Student: A tryptophan sits on a strand of our target, an archaeal GYD family protein, at a site rich in lysines and glutamates. The binder is an antibody Fv.

Target: MPIYILATKLQNPDLVEKRKKQGEKYLELVKEKVPNIKWIAHYAILGPYDFLDIFEAKNEIEAAKVSLLSRAAEATFAESWTAIPYTDFLKLVEDLK

Starting design: VH: QVQLQESGPGLVKPSETLSLTCTVSGFSVSDYQLHWVRQAPGKGLEWLGVIDVDGQPTYNTPFTSRLTISVDTSKNQFSLKLSSVTAADTAVYYCARNDFYGFDHWGQGTLVTVSS VL: EIVLTQSPDFQSVTPKEKVTITCRASQSVWSFLHWYQQKPDQSPKLLIKHASELVSGIPSRFSGSGSGTDFTLTINSLEAEDAATYYCQQDLFHPWTFGQGTKLEIK

A model of the two together, with the target as the first chain:
């Protein structure tokens, strides 16, 4: 399945317990509404975004659902990227020669 | 009544393909995520892979080149094929159903021995 | 991939005693952690789902707690029938993974 990266920025809640509950709610909503995605990783990042989620999804429509759910779960900004594994990128470059 | 039942040969020769079928009743294979899990004798549980409701399989990393999971909705079955087997593939193989959290129903398991 | 480490690997326990088994995840799995019981020559049975939800039909002496990386399965008053191997399992991140198991024996 294609790989997607969701970069999000959340409203900055100060309390650890509030952030845990918001994250749990979001993951439960994704599992309920978009059950066929395959989560790979979740990172807090040191950039213009707060979090980076890496997952496999069937297509861009399924990835869009994940993005919309993150905004309903209090993401103030969300950006979705398609990703190609580096080994597949090398094959693509070879095929273009 | 929800039931899953594994079937297939109990003995497979090295380098050949291990082939198993899970027959389900009490639910449709098209309504749940369906998994294969194995357990080597005296060892723990190892997740092999899943086939989702759209028929898309996902495999555990060590098995991506050898494992095929497929579904036959007309027979209400799903199957596992593991190619190029070795003695390390000797295990009890379970089919299991995922219903939101974890594996709520399991087959009885079938022992597959890889031996010359 | 998420490594789940259980403690202890093995425990011999007197009936009626309280038993605690821990599961530590190599990174947060939030509350997507489940517990199974497996008796000899049987398939696993789901006991606790979503960290703390008791599965219907499982005796109330079983309970689960924790979130994130640290989880506990508790058996409050151990019965002879509870002699089994117990596994934790996470279903948040692919690949899905199991703990190595904890074997309980009854004295």
């Amino acid at each position: 399945m294609p790989i997607y990266i969701l970069a999000t920025k959340l409203q900055n809640p100060d309390l650890v317990e509030k952030r845990k509950k918001q994250g749990e709610k979001y993951l439960e909503l994704v599992k309920e509404k978009v059950p066929n995605i395959k989560w790979i990783a979740h990172y807090a990042i040191l950039g213009p975004y707060d979090f980076l989620d890496i997952f496999e999804a069937k297509n861009e429509i399924e990835a869009a659902k994940v993005s919309l759910l993150s905004r309903a779960a209090e993401a103030t900004f969300a950006e979705s990227w398609t990703a190609i594994p580096y080994t597949d990128f090398l094959k693509l470059v070879e095929d273009l020669k | 009544q929800v039931q899953l039942q594994e079937s297939g040969p109990g003995l497979v020769k090295p380098s050949e393909t291990l082939s198993l079928t899970c027959t389900v009743s009490g639910f449709s294979v098209s309504d749940y995520q369906l998994h294969w899990v194995r357990q080597a004798p005296g060892k723990g549980l190892e997740w092999l892979g899943v086939i989702d409701v759209d028929g898309q399989p996902t495999y555990n990393t060590p098995f991506t080149s050898r494992l095929t999971i497929s579904v036959d909705t007309s027979k209400n079955q799903f199957s596992l094929k593991l190619s190029s087997v070795t003695a390390a593939d000797t295990a009890v193989y379970y089919c299991a159903r995922n219903d939101f959290y974890g594996f709520d129903h399991w087959g009885q398991g079938t022992l597959v021995t890889v031996s010359s | 991939e998420i490594v789940l480490t259980q403690s202890p690997d093995f425990q011999s326990v007197t009936p009626k005693e309280k038993v605690t088994i821990t599961c530590r995840a190599s990174q947060s799995v939030w509350s997507f952690l489940h517990w199974y019981q497996q008796k000899p020559d049987q398939s696993p049975k789901l006991l606790i789902k979503h960290a703390s939800e008791l599965v219907s039909g499982i005796p109330s002496r079983f309970s689960g707690s924790g979130s994130g990386t640290d989880f506990t399965l508790t058996i409050n008053s151990l019965e002879a029938e509870d002699a089994a191997t117990y596994y934790c399992q996470q279903d948040l991140f692919h690949p899905w993974t199991f703990g190595q198991g904890t074997k309980l024996e009854i004295k």

How should I read the trials?

Tutor: Every structure and every effect on binding comes from a computed prediction, with nothing measured. H: and L: mark the binder's heavy and light chains, and target residues have no prefix. Numbering is sequential along each chain, not by an antibody scheme. Each trial mutates the parent sequence, the best design so far.

Student: L:Trp30, in CDR-L1, lies against the target's helical Lys20, Gly23, Glu24 and Leu27. Tell me plainly whether L:W30L helps or harms binding.

Tutor: It harms predicted binding badly. The variant has no reliable placement on the target. Leucine probably cannot cover as much of the helix as the broad indole ring does.

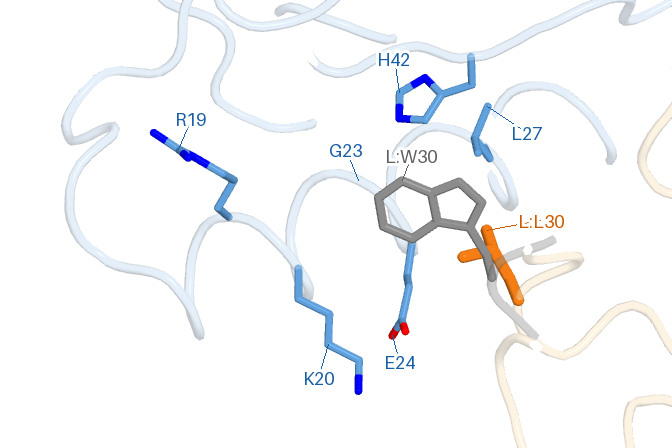
L:W30L near Lys20, Gly23, Glu24 and Leu27, with the old side chain gray, the new one orange and target residues blue. Only one of the repeated predictions is pictured each time, with dashes for its possible hydrogen bonds; some don't hold up in repeat predictions, and the text doesn't count them.

Student: H:Asp54, in CDR-H2, forms a salt bridge with Lys58. Would H:D54Y bind any differently from the parent sequence?

Tutor: Yes, far more weakly in the prediction, and no dependable complex emerges. Tyrosine removes the charge that pairs with the lysine and adds bulk, either of which could matter.

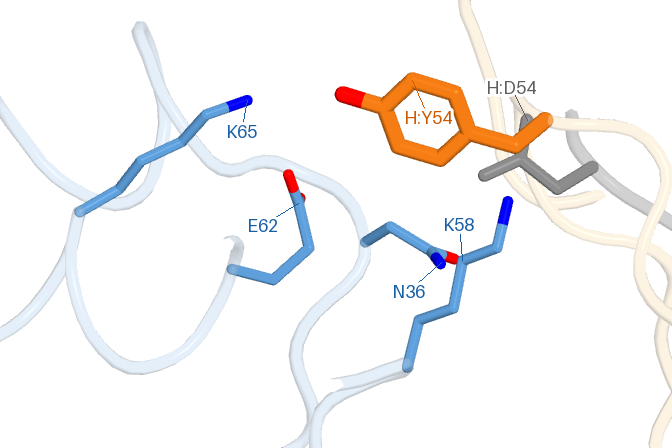
H:D54Y with the target's Asn36, Lys58, Glu62 and Lys65.

Student: In the same loop, H:Asp52 rests against Asn36. What's the likely effect of H:D52N?

Tutor: A large loss in computed binding, with the pose left uncertain. Asparagine has nearly the shape of aspartate, so the missing negative charge is the main suspect.

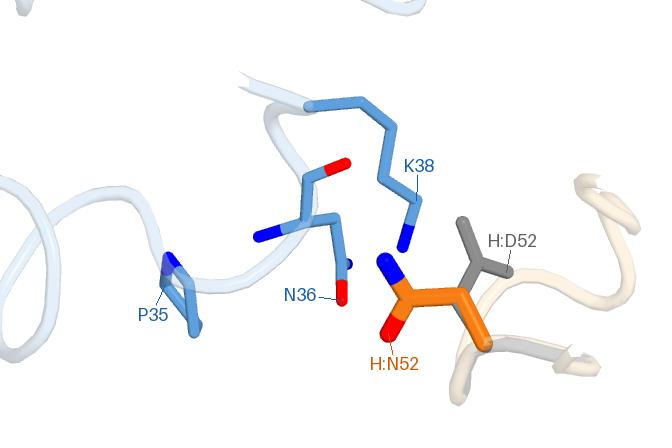
H:D52N laid onto the parent's pose, beside Pro35, Asn36 and Lys38.

Student: L:Leu92, in CDR-L3, touches Leu27 and that strand tryptophan, Trp39. Is L:L92P better, worse or the same?

Tutor: Worse, as modelled, and its contacts cannot be trusted. Proline restricts the backbone and has less reach than leucine, so it may fit this hydrophobic patch poorly. The starting design remains the parent sequence.

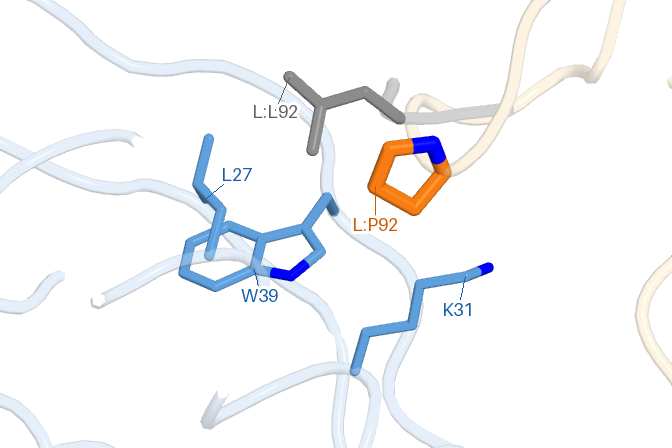
L:L92P with Leu27, Lys31 and Trp39.

Student: H:Gln56, in CDR-H2, contacts Met1. Tighter or looser binding after H:Q56W?

Tutor: Tighter, by prediction. The tryptophan keeps Met1 and also reaches Lys58, while H:Tyr101 gains a hydrogen bond to Glu28. A wide ring plausibly offers a good surface for methionine and the hydrocarbon stem of lysine. H:Q56W joins the parent sequence.

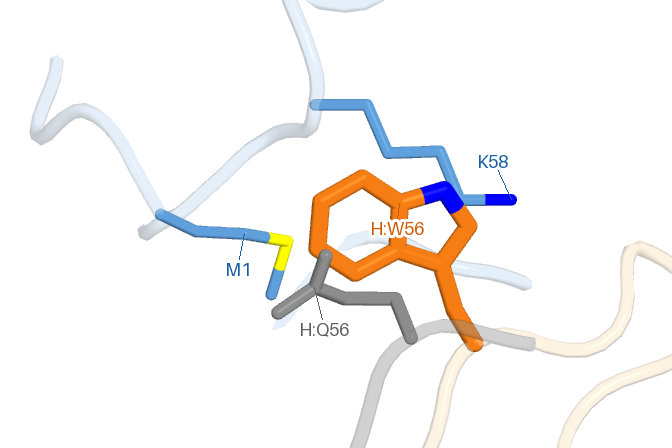
H:Q56W beside Met1 and Lys58.

Student: H:Phe100, in CDR-H3, leans on Lys31 and Glu32, with a backbone hydrogen bond to Lys31. Quick question: does H:F100Q improve binding?

Tutor: No, it is expected to bind worse. Glutamine only grazes Glu28, Lys31 and Glu32, and the bond from H:Tyr101 to Glu28 goes, although the light chain gains contacts. These charged helix residues seem to offer their carbon stems as a surface for the phenyl ring.

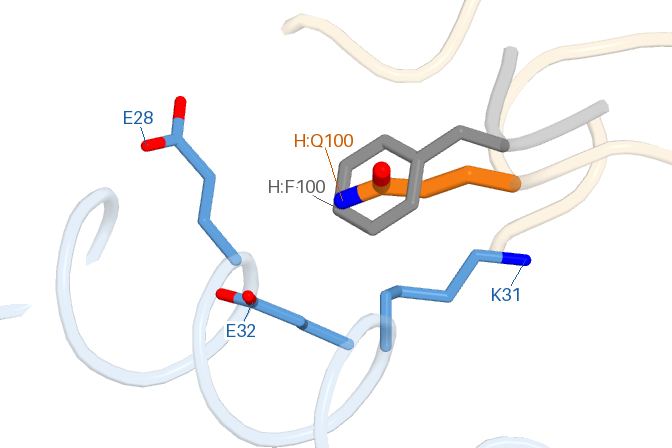
H:F100Q with Glu28, Lys31 and Glu32.

Student: In this parent, H:Asp52 touches Asn36 and pairs with the charge of Lys58. Does H:D52L help or harm?

Tutor: It greatly harms modelled binding, leaving no credible pose. Both a polar and a hydrophobic neutral replacement have now fared badly, which strengthens the case for an acid here.

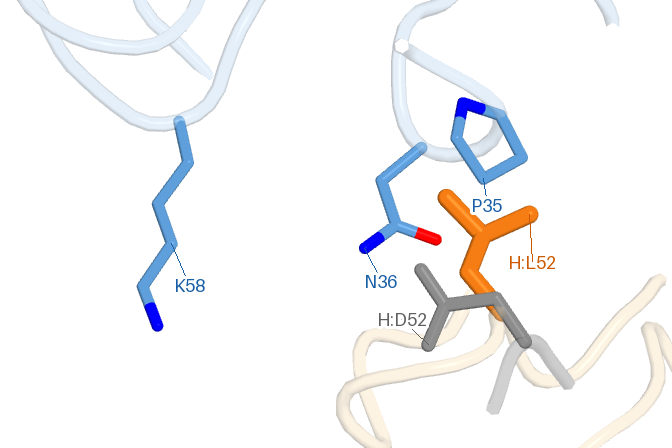
H:D52L near Pro35, Asn36 and Lys58.

Student: H:Phe100 sits on Lys31 and Glu32. L:His94, in CDR-L3, contacts Lys38 and bonds backbone to backbone with Trp39. Would H:F100W together with L:H94W change binding?

Tutor: Yes, it is predicted to be much weaker. H:Trp100 lies on Pro35 instead of the helix residues, and H:Tyr101 loses its bond to Glu28, while L:Trp94 keeps the histidine's contacts. The larger ring may not fit where phenylalanine did, but this trial cannot divide the blame.

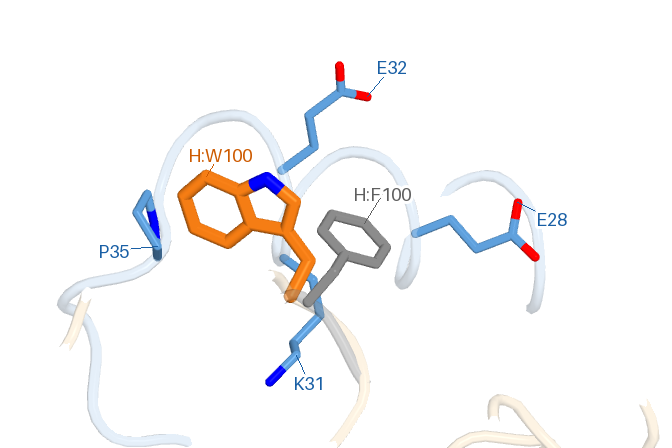
H:F100W with Glu28, Lys31, Glu32 and Pro35.

Student: H:Val53, in CDR-H2, just brushes Asn36, and L:His94 still meets Lys38 and Trp39. What's the likely effect of H:V53T with L:H94Y?

Tutor: A large gain in predicted binding. H:Thr53 hydrogen-bonds to Asn36, L:Tyr94 retains the Lys38 contact and Trp39 backbone bond, and H:Asp52 gains a salt bridge to Lys38. Threonine adds a hydroxyl within valine's shape, and tyrosine may support the lysine better, though neither is tested alone. Both mutations enter the parent sequence.

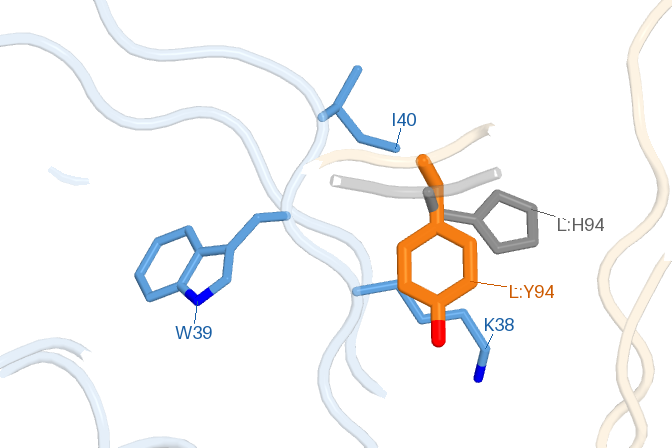
L:H94Y alongside Lys38, Trp39 and Ile40.

Student: H:Asp54 now hydrogen-bonds to Asn36 and lies against Lys58 in a salt bridge. L:Phe93, in CDR-L3, covers Trp39, Ile40, Ala41 and His42. Is H:D54N with L:F93M better, worse or the same?

Tutor: Far worse in the computation, with no settled arrangement. The pair removes both a charge facing Lys58 and a flat ring lying along the strand, and either loss might be responsible.

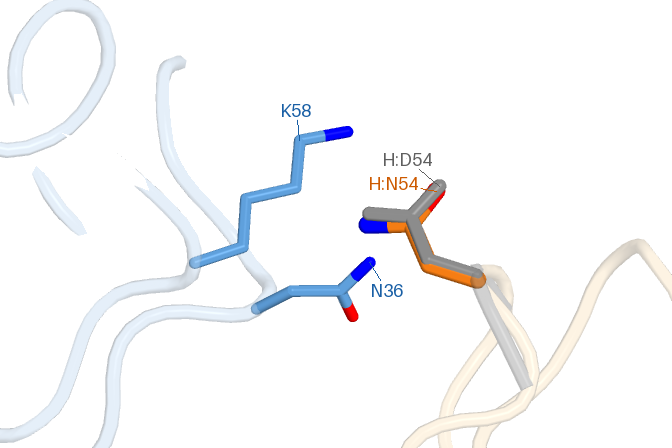
H:D54N laid onto the parent's pose, near Asn36 and Lys58.

Student: H:D54V alone replaces that same partner of Asn36 and Lys58. Tighter or looser?

Tutor: Much looser, as predicted. Valine scarcely reaches Asn36 and cannot form the salt bridge. The hydrogen bonds from H:Phe100 to Lys31 and H:Tyr101 to Glu28 also vanish, suggesting that the aspartate helps position the heavy chain beyond its own loop.

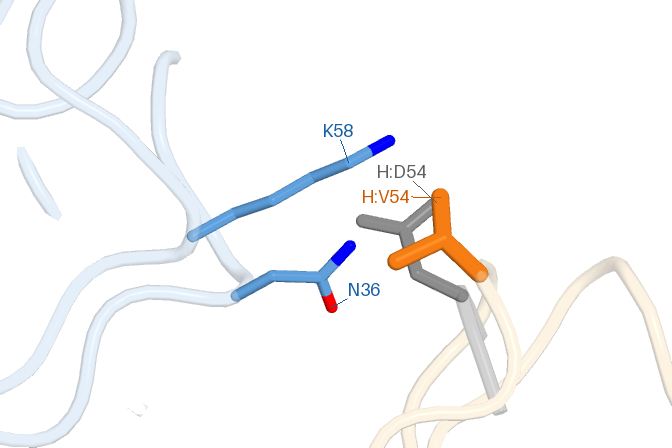
H:D54V with Asn36 and Lys58.

Student: H:Gln33, in CDR-H1, hydrogen-bonds to Asn36 and the backbone of Pro35. L:Phe32, in CDR-L1, presses on Leu27 and Lys31. Does H:Q33W with L:F32G improve binding?

Tutor: No, computed binding falls sharply. H:Trp33 touches Pro35, Asn36 and Lys38 and still bonds to Asn36, but not to the Pro35 backbone. L:Gly32 makes no lasting contact, L:Trp30 trades His42 for Gly23, and L:Ser31 loses its backbone bond to Glu24. Stripping a ring from the helix is plausibly costly, though both mutations may contribute.

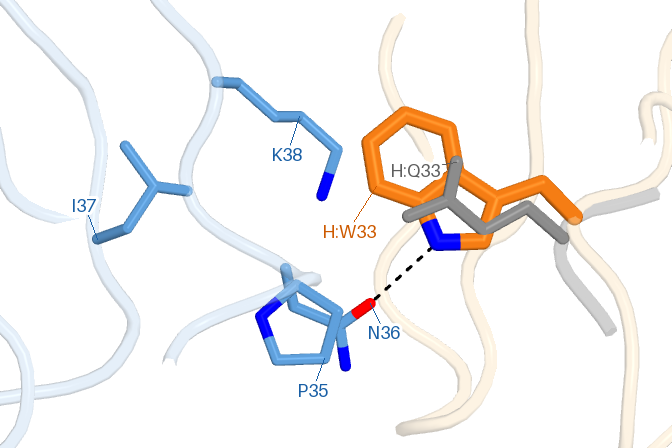
H:Q33W with Pro35, Asn36, Ile37 and Lys38.

Student: L:Leu92 now rests on Leu27. Tell me plainly whether L:L92Y helps or harms.

Tutor: It harms predicted binding severely, and the binder cannot be placed with confidence. Tyrosine may be too large. Taken with the proline result, this suggests a space suited to a medium-sized aliphatic side chain.

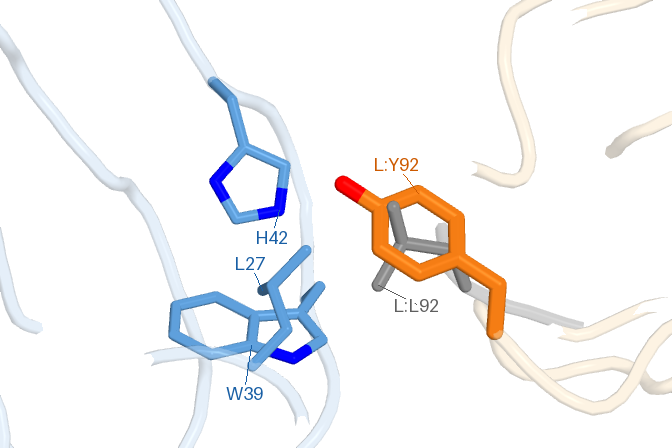
L:L92Y near Leu27, Trp39 and His42.

Student: H:Asp52 touches Asn36 and bridges to Lys38, while L:Tyr94 lies on Lys38 and bonds to the Trp39 backbone. Would H:D52N with L:Y94H bind any differently?

Tutor: Yes, it is modelled as far weaker, without a trustworthy pose. Both mutations alter partners of Lys38. H:D52N was already damaging alone, so this says little about histidine versus tyrosine.

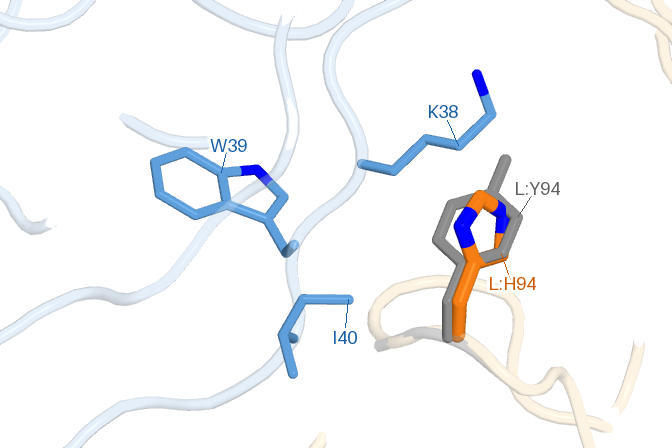
L:Y94H laid onto the parent's pose, beside Lys38, Trp39 and Ile40.

Student: H:Asp54 holds Asn36 and Lys58, and H:Phe100 holds Lys31 and Glu32. What's the likely effect of H:D54T with H:F100Q?

Tutor: A loss in predicted binding. Threonine only skims Asn36 and Lys58, glutamine hardly meets the helix, and H:Tyr101 lets go of Glu28. Added light-chain contacts with Glu24 and Glu28 apparently fail to compensate. The contacts don't explain why the loss is milder than with H:D54V alone.

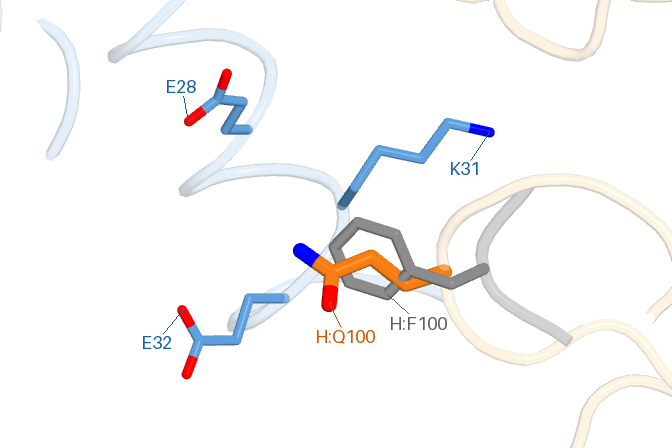
H:F100Q in the double variant, with Glu28, Lys31 and Glu32.

Student: L:Tyr94 has its Lys38 contact and Trp39 backbone bond. Tighter or looser after L:Y94W?

Tutor: Far looser in the prediction, although tryptophan preserves both interactions. CDR-L1 even gains contacts on the helix, while H:Asp54 loses its hydrogen bond to Asn36. The bigger ring may shift the binder, but the contacts don't readily account for so large a drop.

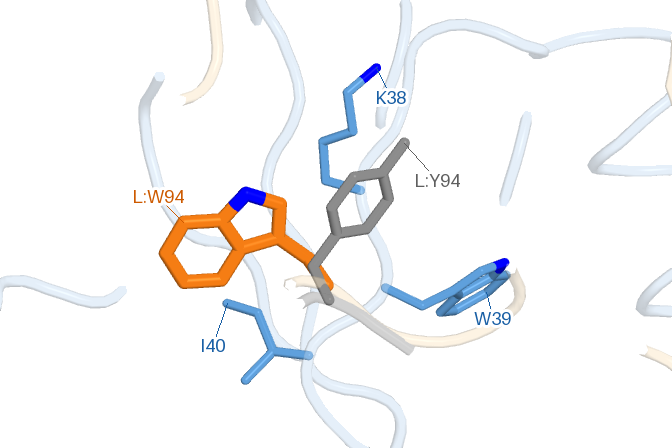
L:Y94W with Lys38, Trp39 and Ile40.

Student: H:Thr53 hydrogen-bonds to Asn36. Quick question: does H:T53H make binding better?

Tutor: No, it is expected to bind far worse. Histidine loses that bond and only brushes Pro35, although L:Phe32 picks up Glu28 and L:Asp91 forms a salt bridge with Lys31. A compact hydroxyl side chain probably meets Asn36 at a distance and angle that the ring cannot match.

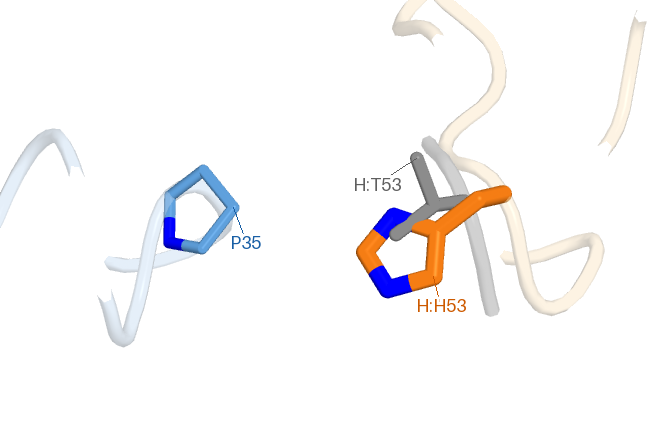
H:T53H near Pro35, with the parent binder laid onto the variant's pose.

Student: H:Tyr101, in CDR-H3, hydrogen-bonds to Glu28, and L:Phe32 covers Leu27 and Lys31. Is H:Y101N with L:F32M better, worse or the same?

Tutor: Far worse, as computed. H:Asn101 has no stable contact with the target, and L:Met32 keeps only Lys31. H:Phe100 moves from Glu32 to Pro35, L:Trp30 moves from His42 to Gly23, and the L:Ser31 backbone bond to Glu24 is lost. Both mutations remove rings facing the helix and may loosen the fit there, but their shares are unknown.

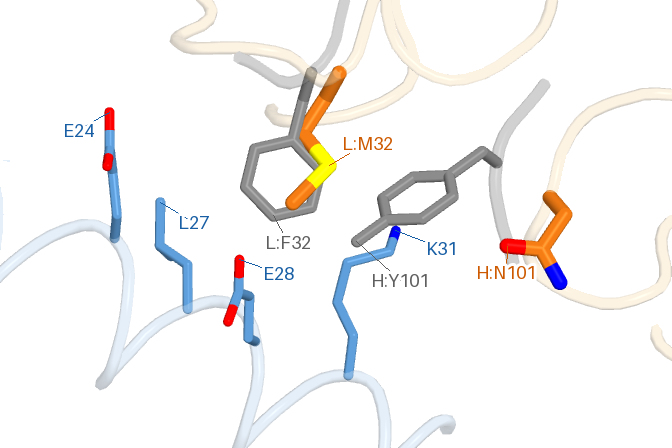
L:F32M and H:Y101N with Glu24, Leu27, Glu28 and Lys31.

Student: Which design ranks best overall?

Tutor: The one carrying H:V53T, H:Q56W and L:H94Y. Its predicted binding is far better than the starting design's, though the modelled interface is only moderately confident.

Final design: VH: QVQLQESGPGLVKPSETLSLTCTVSGFSVSDYQLHWVRQAPGKGLEWLGVIDTDGWPTYNTPFTSRLTISVDTSKNQFSLKLSSVTAADTAVYYCARNDFYGFDHWGQGTLVTVSS VL: EIVLTQSPDFQSVTPKEKVTITCRASQSVWSFLHWYQQKPDQSPKLLIKHASELVSGIPSRFSGSGSGTDFTLTINSLEAEDAATYYCQQDLFYPWTFGQGTKLEIK

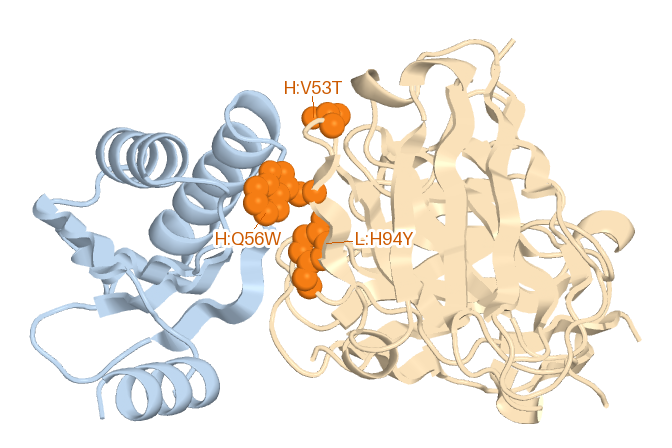
The whole final complex, with the target pale blue, the binder pale orange and the side chains from H:V53T, H:Q56W and L:H94Y as orange spheres.

Student: So what does this target want from a binder?

Tutor: Around Asn36, Lys38 and Lys58, the predictions favor acids and compact hydrogen-bonding groups. H:Asp52 and H:Asp54 pair with the lysines, while H:Thr53 and H:Gln33 bond to Asn36. Beside them, the broad ring of H:Trp56 covers Met1 and Lys58.

Along the helix they favor aromatics, despite its many charges: L:Trp30, L:Phe32 and H:Phe100 for packing, with L:His50 and H:Tyr101 bonding to the glutamates. L:Leu92 supplies a medium-sized hydrophobic partner for Leu27. On the strand, the preferred design has L:Phe93 spanning Trp39 to His42, and L:Tyr94 against Lys38 with its backbone bonded to Trp39.

They argue against neutralizing the CDR-H2 aspartates, replacing the helix-facing rings with smaller or more flexible side chains, and putting proline at L:92. Extra bulk needs a place to go: tryptophan is favored at H:56, but tryptophan at L:94, tyrosine at L:92 and histidine at H:53 are all predicted to weaken binding greatly.